Substitutions in a minibinder against the DM10 domain of EF-hand domain-containing family member C2

The target is the DM10 domain of Bos taurus EF-hand domain-containing family member C2.

Target sequence: ISNTLRFFAKLITHKCADVERMFVISYFLSDDTISVFEPIERNSGYTGGMFLKRVRVKKPGQEVFKSEFSEYIKAEELYVGAKVNVNGYLFFLVNADEYTLNYMERNS

Starting binder sequence: SERLRRLRKRWRDLREKFRPHFLAILEFYAAGGNEGKEYEHLRNIEMFREGAREIFAVHQQIEEEEARLAQ

Modelled complex:
């Protein structure tokens, strides 16, 4: 069993083409990386697949006043109900799997 | 407030109502995304979409009510 947090997310957007898109955000506790997968849906008009390959994701705004550390998104910022900016895309986390819910309870 | 309490209850209820569909989608991809479950998967995706729309809308109402009460 991997130490992976998983959330279902939707985009916060005014673009009609994107408002109904569905995403799975995975946070890998081993190295604090994130991947974003868009479930493949036949005949949906969306290609689906890997929306963001596994990488450490910087928080927005840090590059305006550069610090010694670039702040990356961390597990504590991810919970059901959170709004998370991933590379300029604002996601709303609508639900999580059981492992993730238990992790958040233990680490809240 | 009574409104905030009702909204928060609805938010929790919606999350629980739709979570099985979310979990089924995850299981579908963990199993390789095939093998006689395509109709169930498409239905779970549609149920997730409906749930995500409703959950987000209620969450926005909660935020609006919290902001109103903080004024």
């Amino acid at each position: 069993i991997s130490n992976t947090l998983r959330f279902f997310a939707k985009l916060i957007t005014h673009k009609c083409a994107d408002v109904e898109r569905m995403f799975v955000i995975s946070y890998f506790l081993s190295d604090d990386t994130i991947s974003v997968f868009e479930p493949i849906e036949r005949n949906s008009g969306y290609t689906g697949g890997m929306f963001l390959k596994r990488v450490r994701v910087k928080k927005p705004g840090q590059e305006v006043f550069k610090s010694e550390f670039s702040e990356y998104i961390k597990a504590e910022e991810l919970y059901v109900g959170a709004k998370v900016n991933v590379n300029g895309y604002l996601f709303f986390l609508v639900n999580a799997d059981e492992y993730t819910l238990n992790y958040m309870e233990r680490n809240s | 407030s009574e409104r905030l309490r009702r909204l928060r209850k609805r938010w929790r209820d919606l999350r629980e109502k739709f979570r099985p569909h979310f979990l089924a989608i995850l299981e579908f991809y963990a199993a390789g995304g095939n093998e006689g479950k395509e109709y169930e998967h498409l239905r779970n995706i549609e149920m997730f979409r409906e749930g995500a729309r409703e959950i987000f809308a209620v969450h926005q109402q909660i935020e609006e009510e919290e902001a109103r009460l903080a004024q």

All structures and binding outcomes described here are computed predictions, and none comes from an assay.

1. I25N+F56Y+H59V alters the starting binder, the first parent, in which I25 touches target F8 and M22, F56 meets target K10, I12 and F92, and H59 hydrogen-bonds to the target G81 backbone. The mutant is predicted to be a far looser binder, and the parent is kept. Y56 preserves its contacts, but N25 loses target M22 and V59 lacks the hydrogen bond. Either loss may contribute.

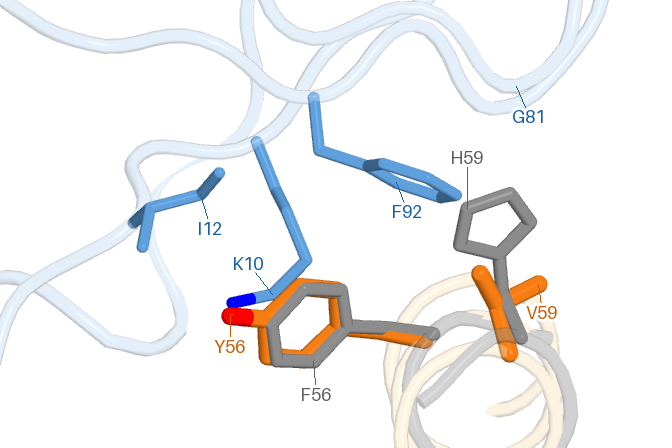
F56Y and H59V beside target K10, I12, G81 and F92, with old side chains gray, new ones orange and target residues blue. Throughout, dashed lines are the polar contacts of just the one model drawn; the text counts only contacts that most of the models share.

2. In R15V+K17E+G51L, only R15 has steady target partners beforehand, V80 and N95. Judged against the parent, the predicted hold is far looser. V15 keeps both contacts, E17 makes none, and L51 grazes target N95. Added bulk at binder position 51 might disturb the fit, but the contacts offer no clear explanation.

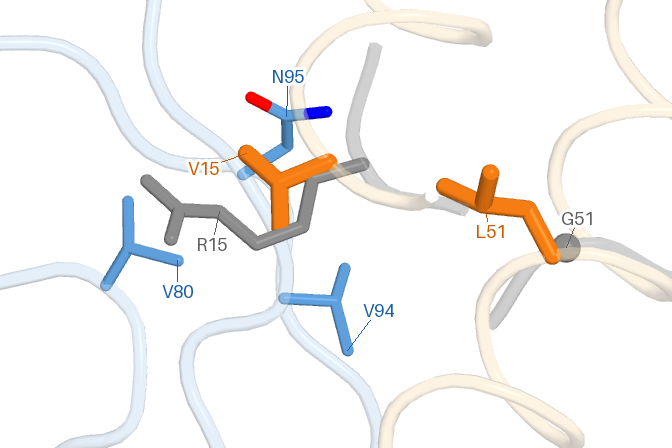
R15V and G51L beside target V80, V94 and N95.

3. R19W+I45N+R49N replaces R19, against target N95 and L101; I45, against target M22 and E41; and R49, which engages target E20 and E41. Predicted binding deteriorates sharply. The mutant cannot be placed reliably on the target, so the cause is uncertain, although removing a positive charge beside two glutamates is plausibly costly.

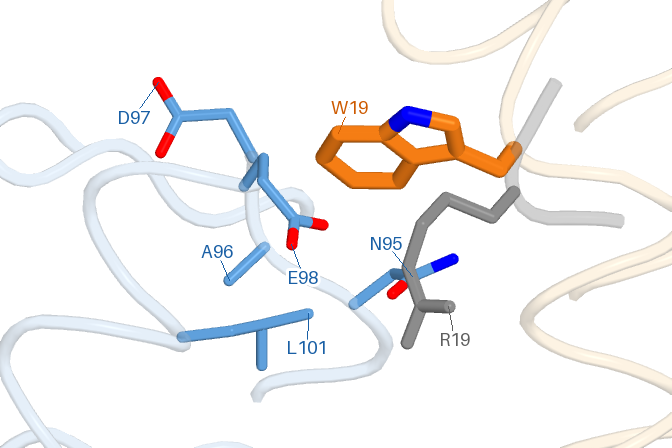
R19W with target N95, A96, D97, E98 and L101.

4. I55F+H59W+E63Q changes helix 2, where I55 skims target F92 and V94, H59 bonds to target G81, and E63 pairs with target K83. The result is a far weaker binder in the model. F55 and W59 both lie against target F92, but the G81 hydrogen bond and K83 salt bridge disappear. The added aromatic surface apparently fails to compensate.

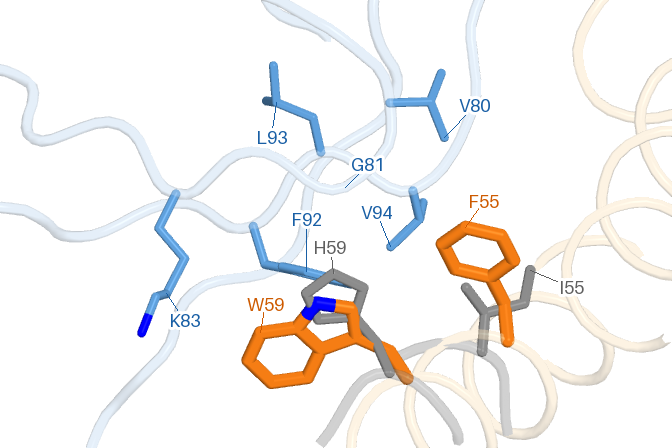
I55F and H59W near target V80, G81, K83, F92 and V94.

5. R15F+A52Y+R53V affects R15, beside target V80; A52, against target V94; and R53, salt-bridged to target E20. The computed hold is much looser than the parent's. No dependable binding arrangement emerges. Tyrosine may be too large for the alanine's space, and valine cannot replace the lost charge.

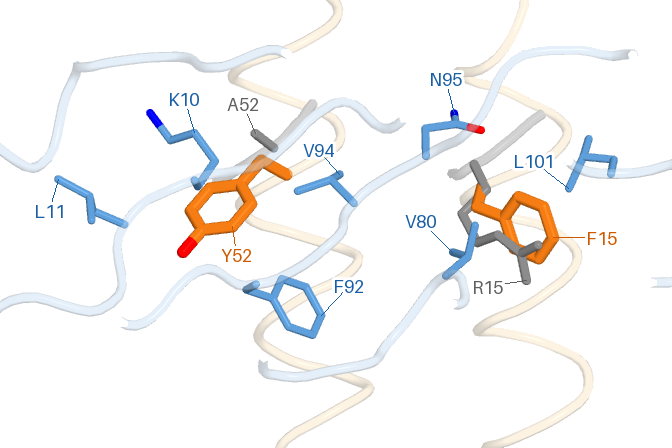
R15F and A52Y near target K10, V80, F92, V94 and N95.

6. F22I+Y29I+E63Q replaces F22, which spans target F7, F8 and N95 to D97; Y29, which meets target F37, P39 and the I40 backbone; and E63, the partner of target K83. Modelled binding deteriorates greatly. I22 retains only target F8 and N95, I29 only target F37, and Q63 forms no salt bridge. These losses probably add up, but their shares are unresolved.

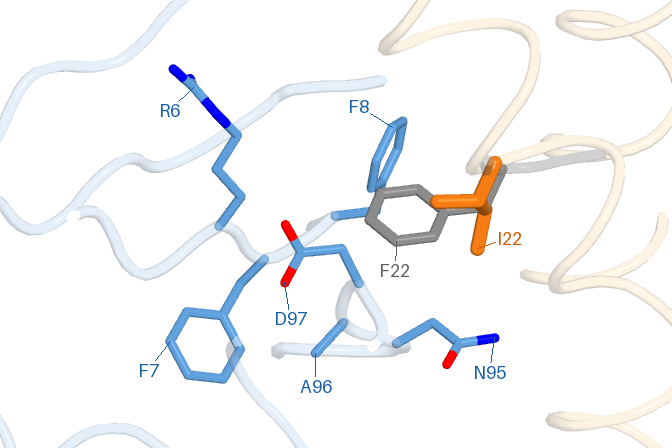
F22I among target R6, F7, F8, N95, A96 and D97.

7. Y39E+I45M+R49K changes Y39, which has no steady partner; I45, on target M22 and E41; and R49, bonded to target E20 and E41. The mutant is predicted to bind more tightly and becomes the parent. M45 reaches target M22 and P39, while K49 trades the arginine's polar bonds for contact with target M22. Flexible chains may cover this nonpolar patch better, though E39, still without a steady contact, could act indirectly.

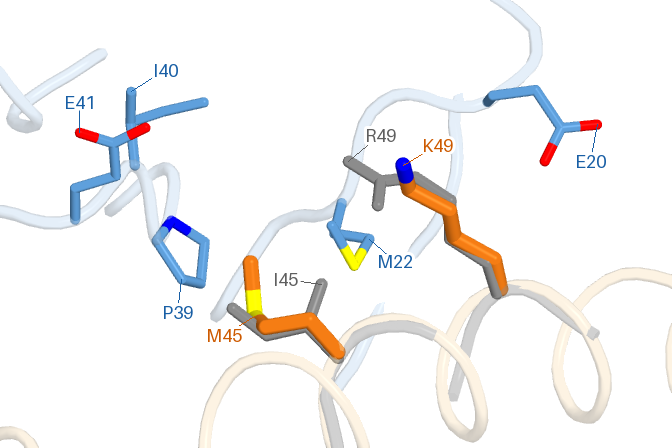
I45M and R49K beside target E20, M22, P39 and E41.

8. R15H+R19S+Y29T alters helix 1, where the arginines contact target V80, N95 and L101, and Y29 touches target F37, P39 and I40. The predicted hold is looser than the parent's. H15 bonds to the target V94 backbone, but S19 scarcely reaches target N95 and T29 keeps only target F37. Serine and threonine may be too short here.

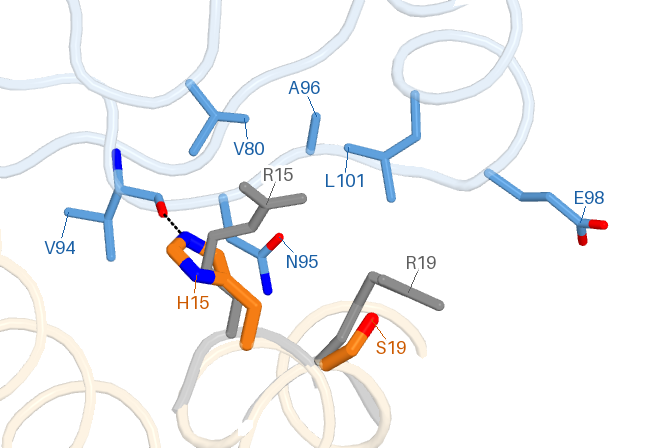
R15H and R19S near target V80, V94, N95 and L101.

9. L23N+Y29M+F56L replaces L23, on target D97; Y29, bonded to the target I40 backbone; and F56, on target K10, I12 and F92. Computed binding deteriorates. N23 makes only marginal contact, M29 meets target V24, F37 and P39 without the hydrogen bond, and L56 misses target I12. Several modest losses may combine.

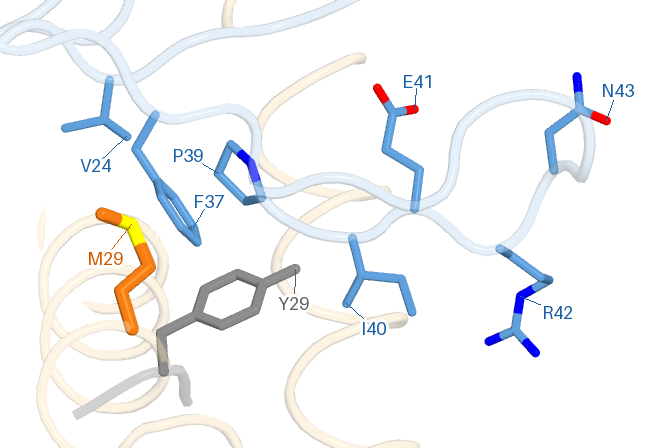
Y29M beside target V24, F37, P39 and I40.

10. F22V+M45Y+F56I changes F22, here on target F8 and N95; M45, on target M22 and P39; and F56, on target K10, I12 and F92. A far looser binder is predicted. Its position on the target is uncertain, so new contacts cannot be assigned. Reshaping three hydrophobic contact points together may spoil the fit.

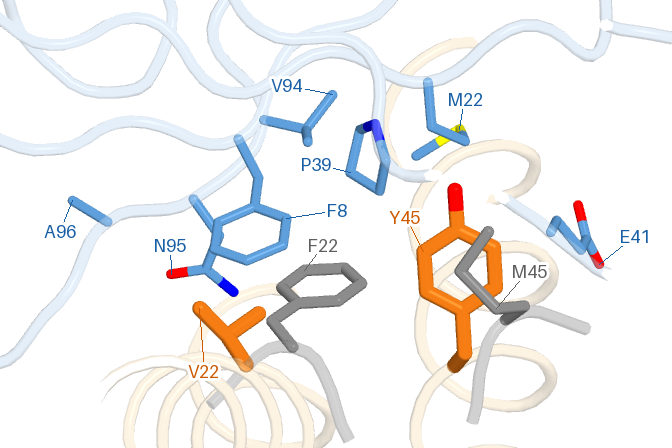
F22V and M45Y with target F8, M22, P39 and N95.

11. R15Y+Y29Q+F56E replaces R15, beside target V80, and the rings that cover target F37 and F92. The modelled hold is far weaker than the parent's. Y15 keeps its contacts, Q29 loses the bond to target I40, and E56 pairs with target K10 but leaves I12 and F92. A salt bridge seems a poor exchange for that nonpolar contact.

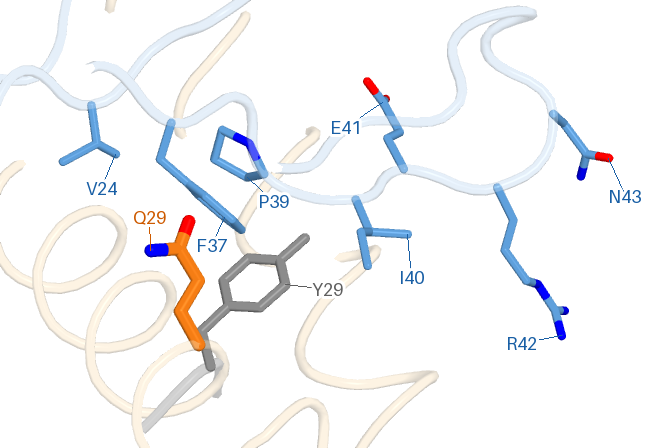
Y29Q beside target V24, F37, P39 and I40.

12. F22I+Y29I+F48I removes the rings of F22, on target F8 and N95; Y29, on target F37 and P39; and F48, on target F8 and M22. Predicted binding improves, and this mutant becomes the parent. I22 and I48 keep those partners, I29 loses the bond to target I40 but adds V24, and binder E39 pairs with target R42. Mutant 6 shares F22I+Y29I, so the difference presumably lies in F48I, the retained E63 or the substitutions inherited from mutant 7.

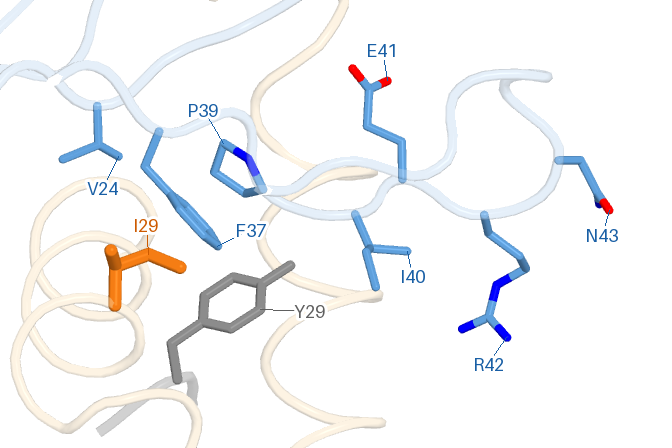
Y29I beside target V24, F37, P39 and I40.

13. R15V+I22F+I29Y shortens R15, on target V80, and returns rings in place of I22, on target F8 and N95, and I29, on target V24, F37 and P39. The predicted hold is firmer, and the mutant becomes the parent. F22 spreads across target R6 to F8, V24 and N95 to D97, Y29 regains its bond to target I40, and the V15 backbone bonds to target N95. The rings probably fill these sites better, although their effect is not separated from that of R15V.

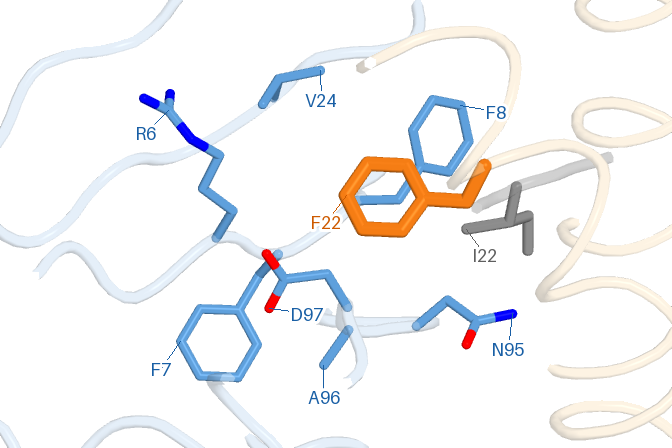
I22F among target R6, F7, F8, V24, N95, A96 and D97.

14. W11V+L42W+H59F changes W11, on target V80 and G81; L42, along target I40 to R42; and H59, on target F92. Computed binding remains comparable, and the parent is kept. V11 loses touch with the target, W42 keeps the leucine's partners, and F59 extends to target V80 and G81, perhaps making up for the missing W11.

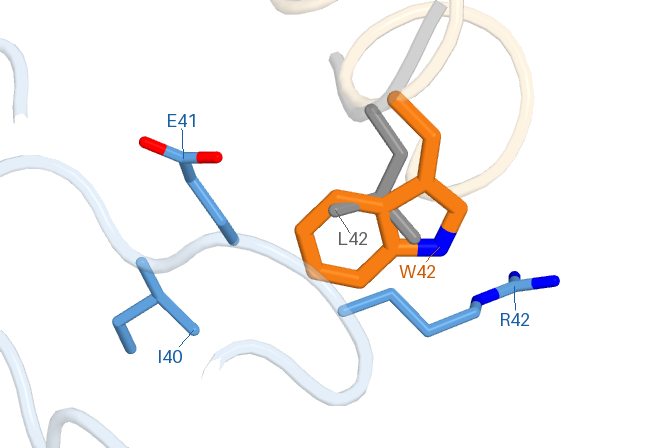
L42W beside target I40, E41 and R42.

15. W11Q+R19H+F56I replaces W11, on target V80 and G81; R19, bonded to target N95 and A96; and F56, on target K10, I12 and F92. The mutant is predicted to be a slightly looser binder. Q11 has no steady partner, but H19 keeps both hydrogen bonds and I56 exchanges target I12 for V94. The preserved chemistry may limit the cost.

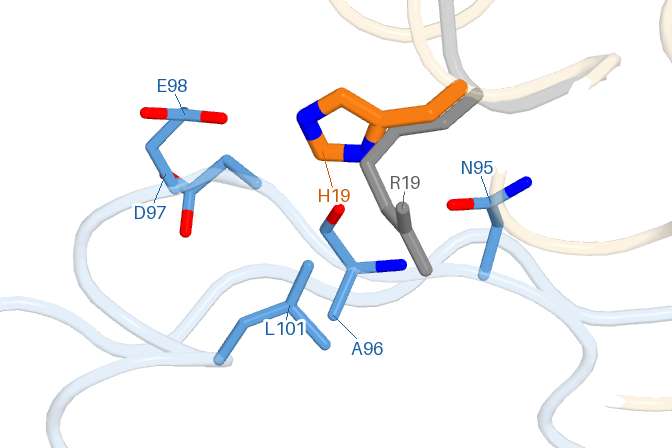
R19H near target N95, A96, D97, E98 and L101.

16. R19Q+F22M+A52E alters R19, bonded to target N95 and A96; F22, in its broad site around target F8; and A52, against target M22 and V94. The expected hold is far looser than the parent's. Q19 keeps the hydrogen bonds, the binder's new methionine misses target R6 and V24, and E52 presses against target F8, M22 and V94. Placing a carboxylate among these nonpolar groups is a likely penalty.

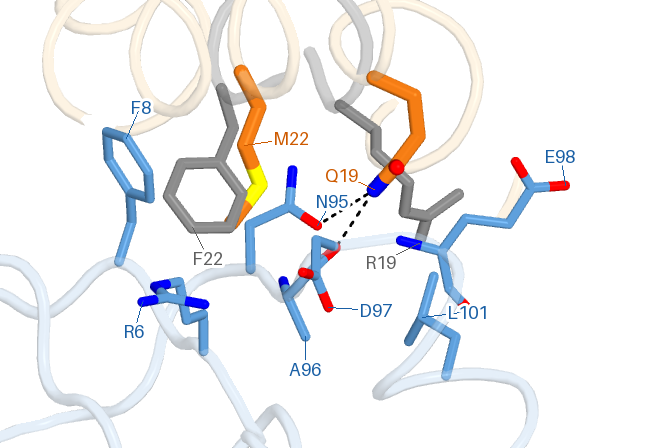
F22M and R19Q near target R6, F8, N95, A96 and E98.

The best design overall is mutant 13, which differs from the start by R15V+Y39E+I45M+F48I+R49K. It is predicted to bind far more tightly than the start, with a confidently modelled interface.

Final binder sequence: SERLRRLRKRWRDLVEKFRPHFLAILEFYAAGGNEGKEEEHLRNMEMIKEGAREIFAVHQQIEEEEARLAQ

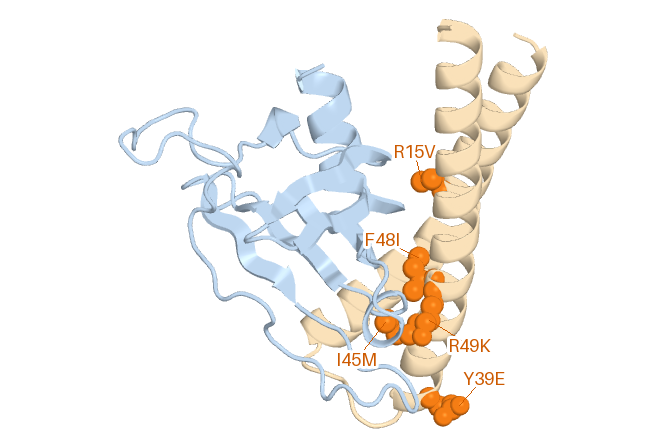
The final complex, with the target pale blue, the binder pale orange and side chains that differ from the start as orange spheres.

The predictions favor a binder that covers the target's nonpolar strand residues and makes polar bonds around them, although every preference is inferred from grouped substitutions. On helix 1, they favor phenylalanine at 22 over target F8, tyrosine at 29 reaching target F37, P39 and the I40 backbone, and a side chain at 19 long enough to hydrogen-bond to target N95 and A96. Isoleucine at 22 and 29 is tolerated in one background, and valine suffices at 15.

On helix 2, they favor methionine at 45 and lysine at 49 over target M22, isoleucine at 48 against target F8, a small residue at 52, and phenylalanine at 56 against target I12 and F92. Binder E39, R53 and E63 complement the charges of target R42, E20 and K83, respectively. The predictions disfavor combinations that put bulk or charge at 52, charge at 56, asparagine or tyrosine at 45, or threonine or glutamine at 29, as well as those that remove the salt bridge at 63.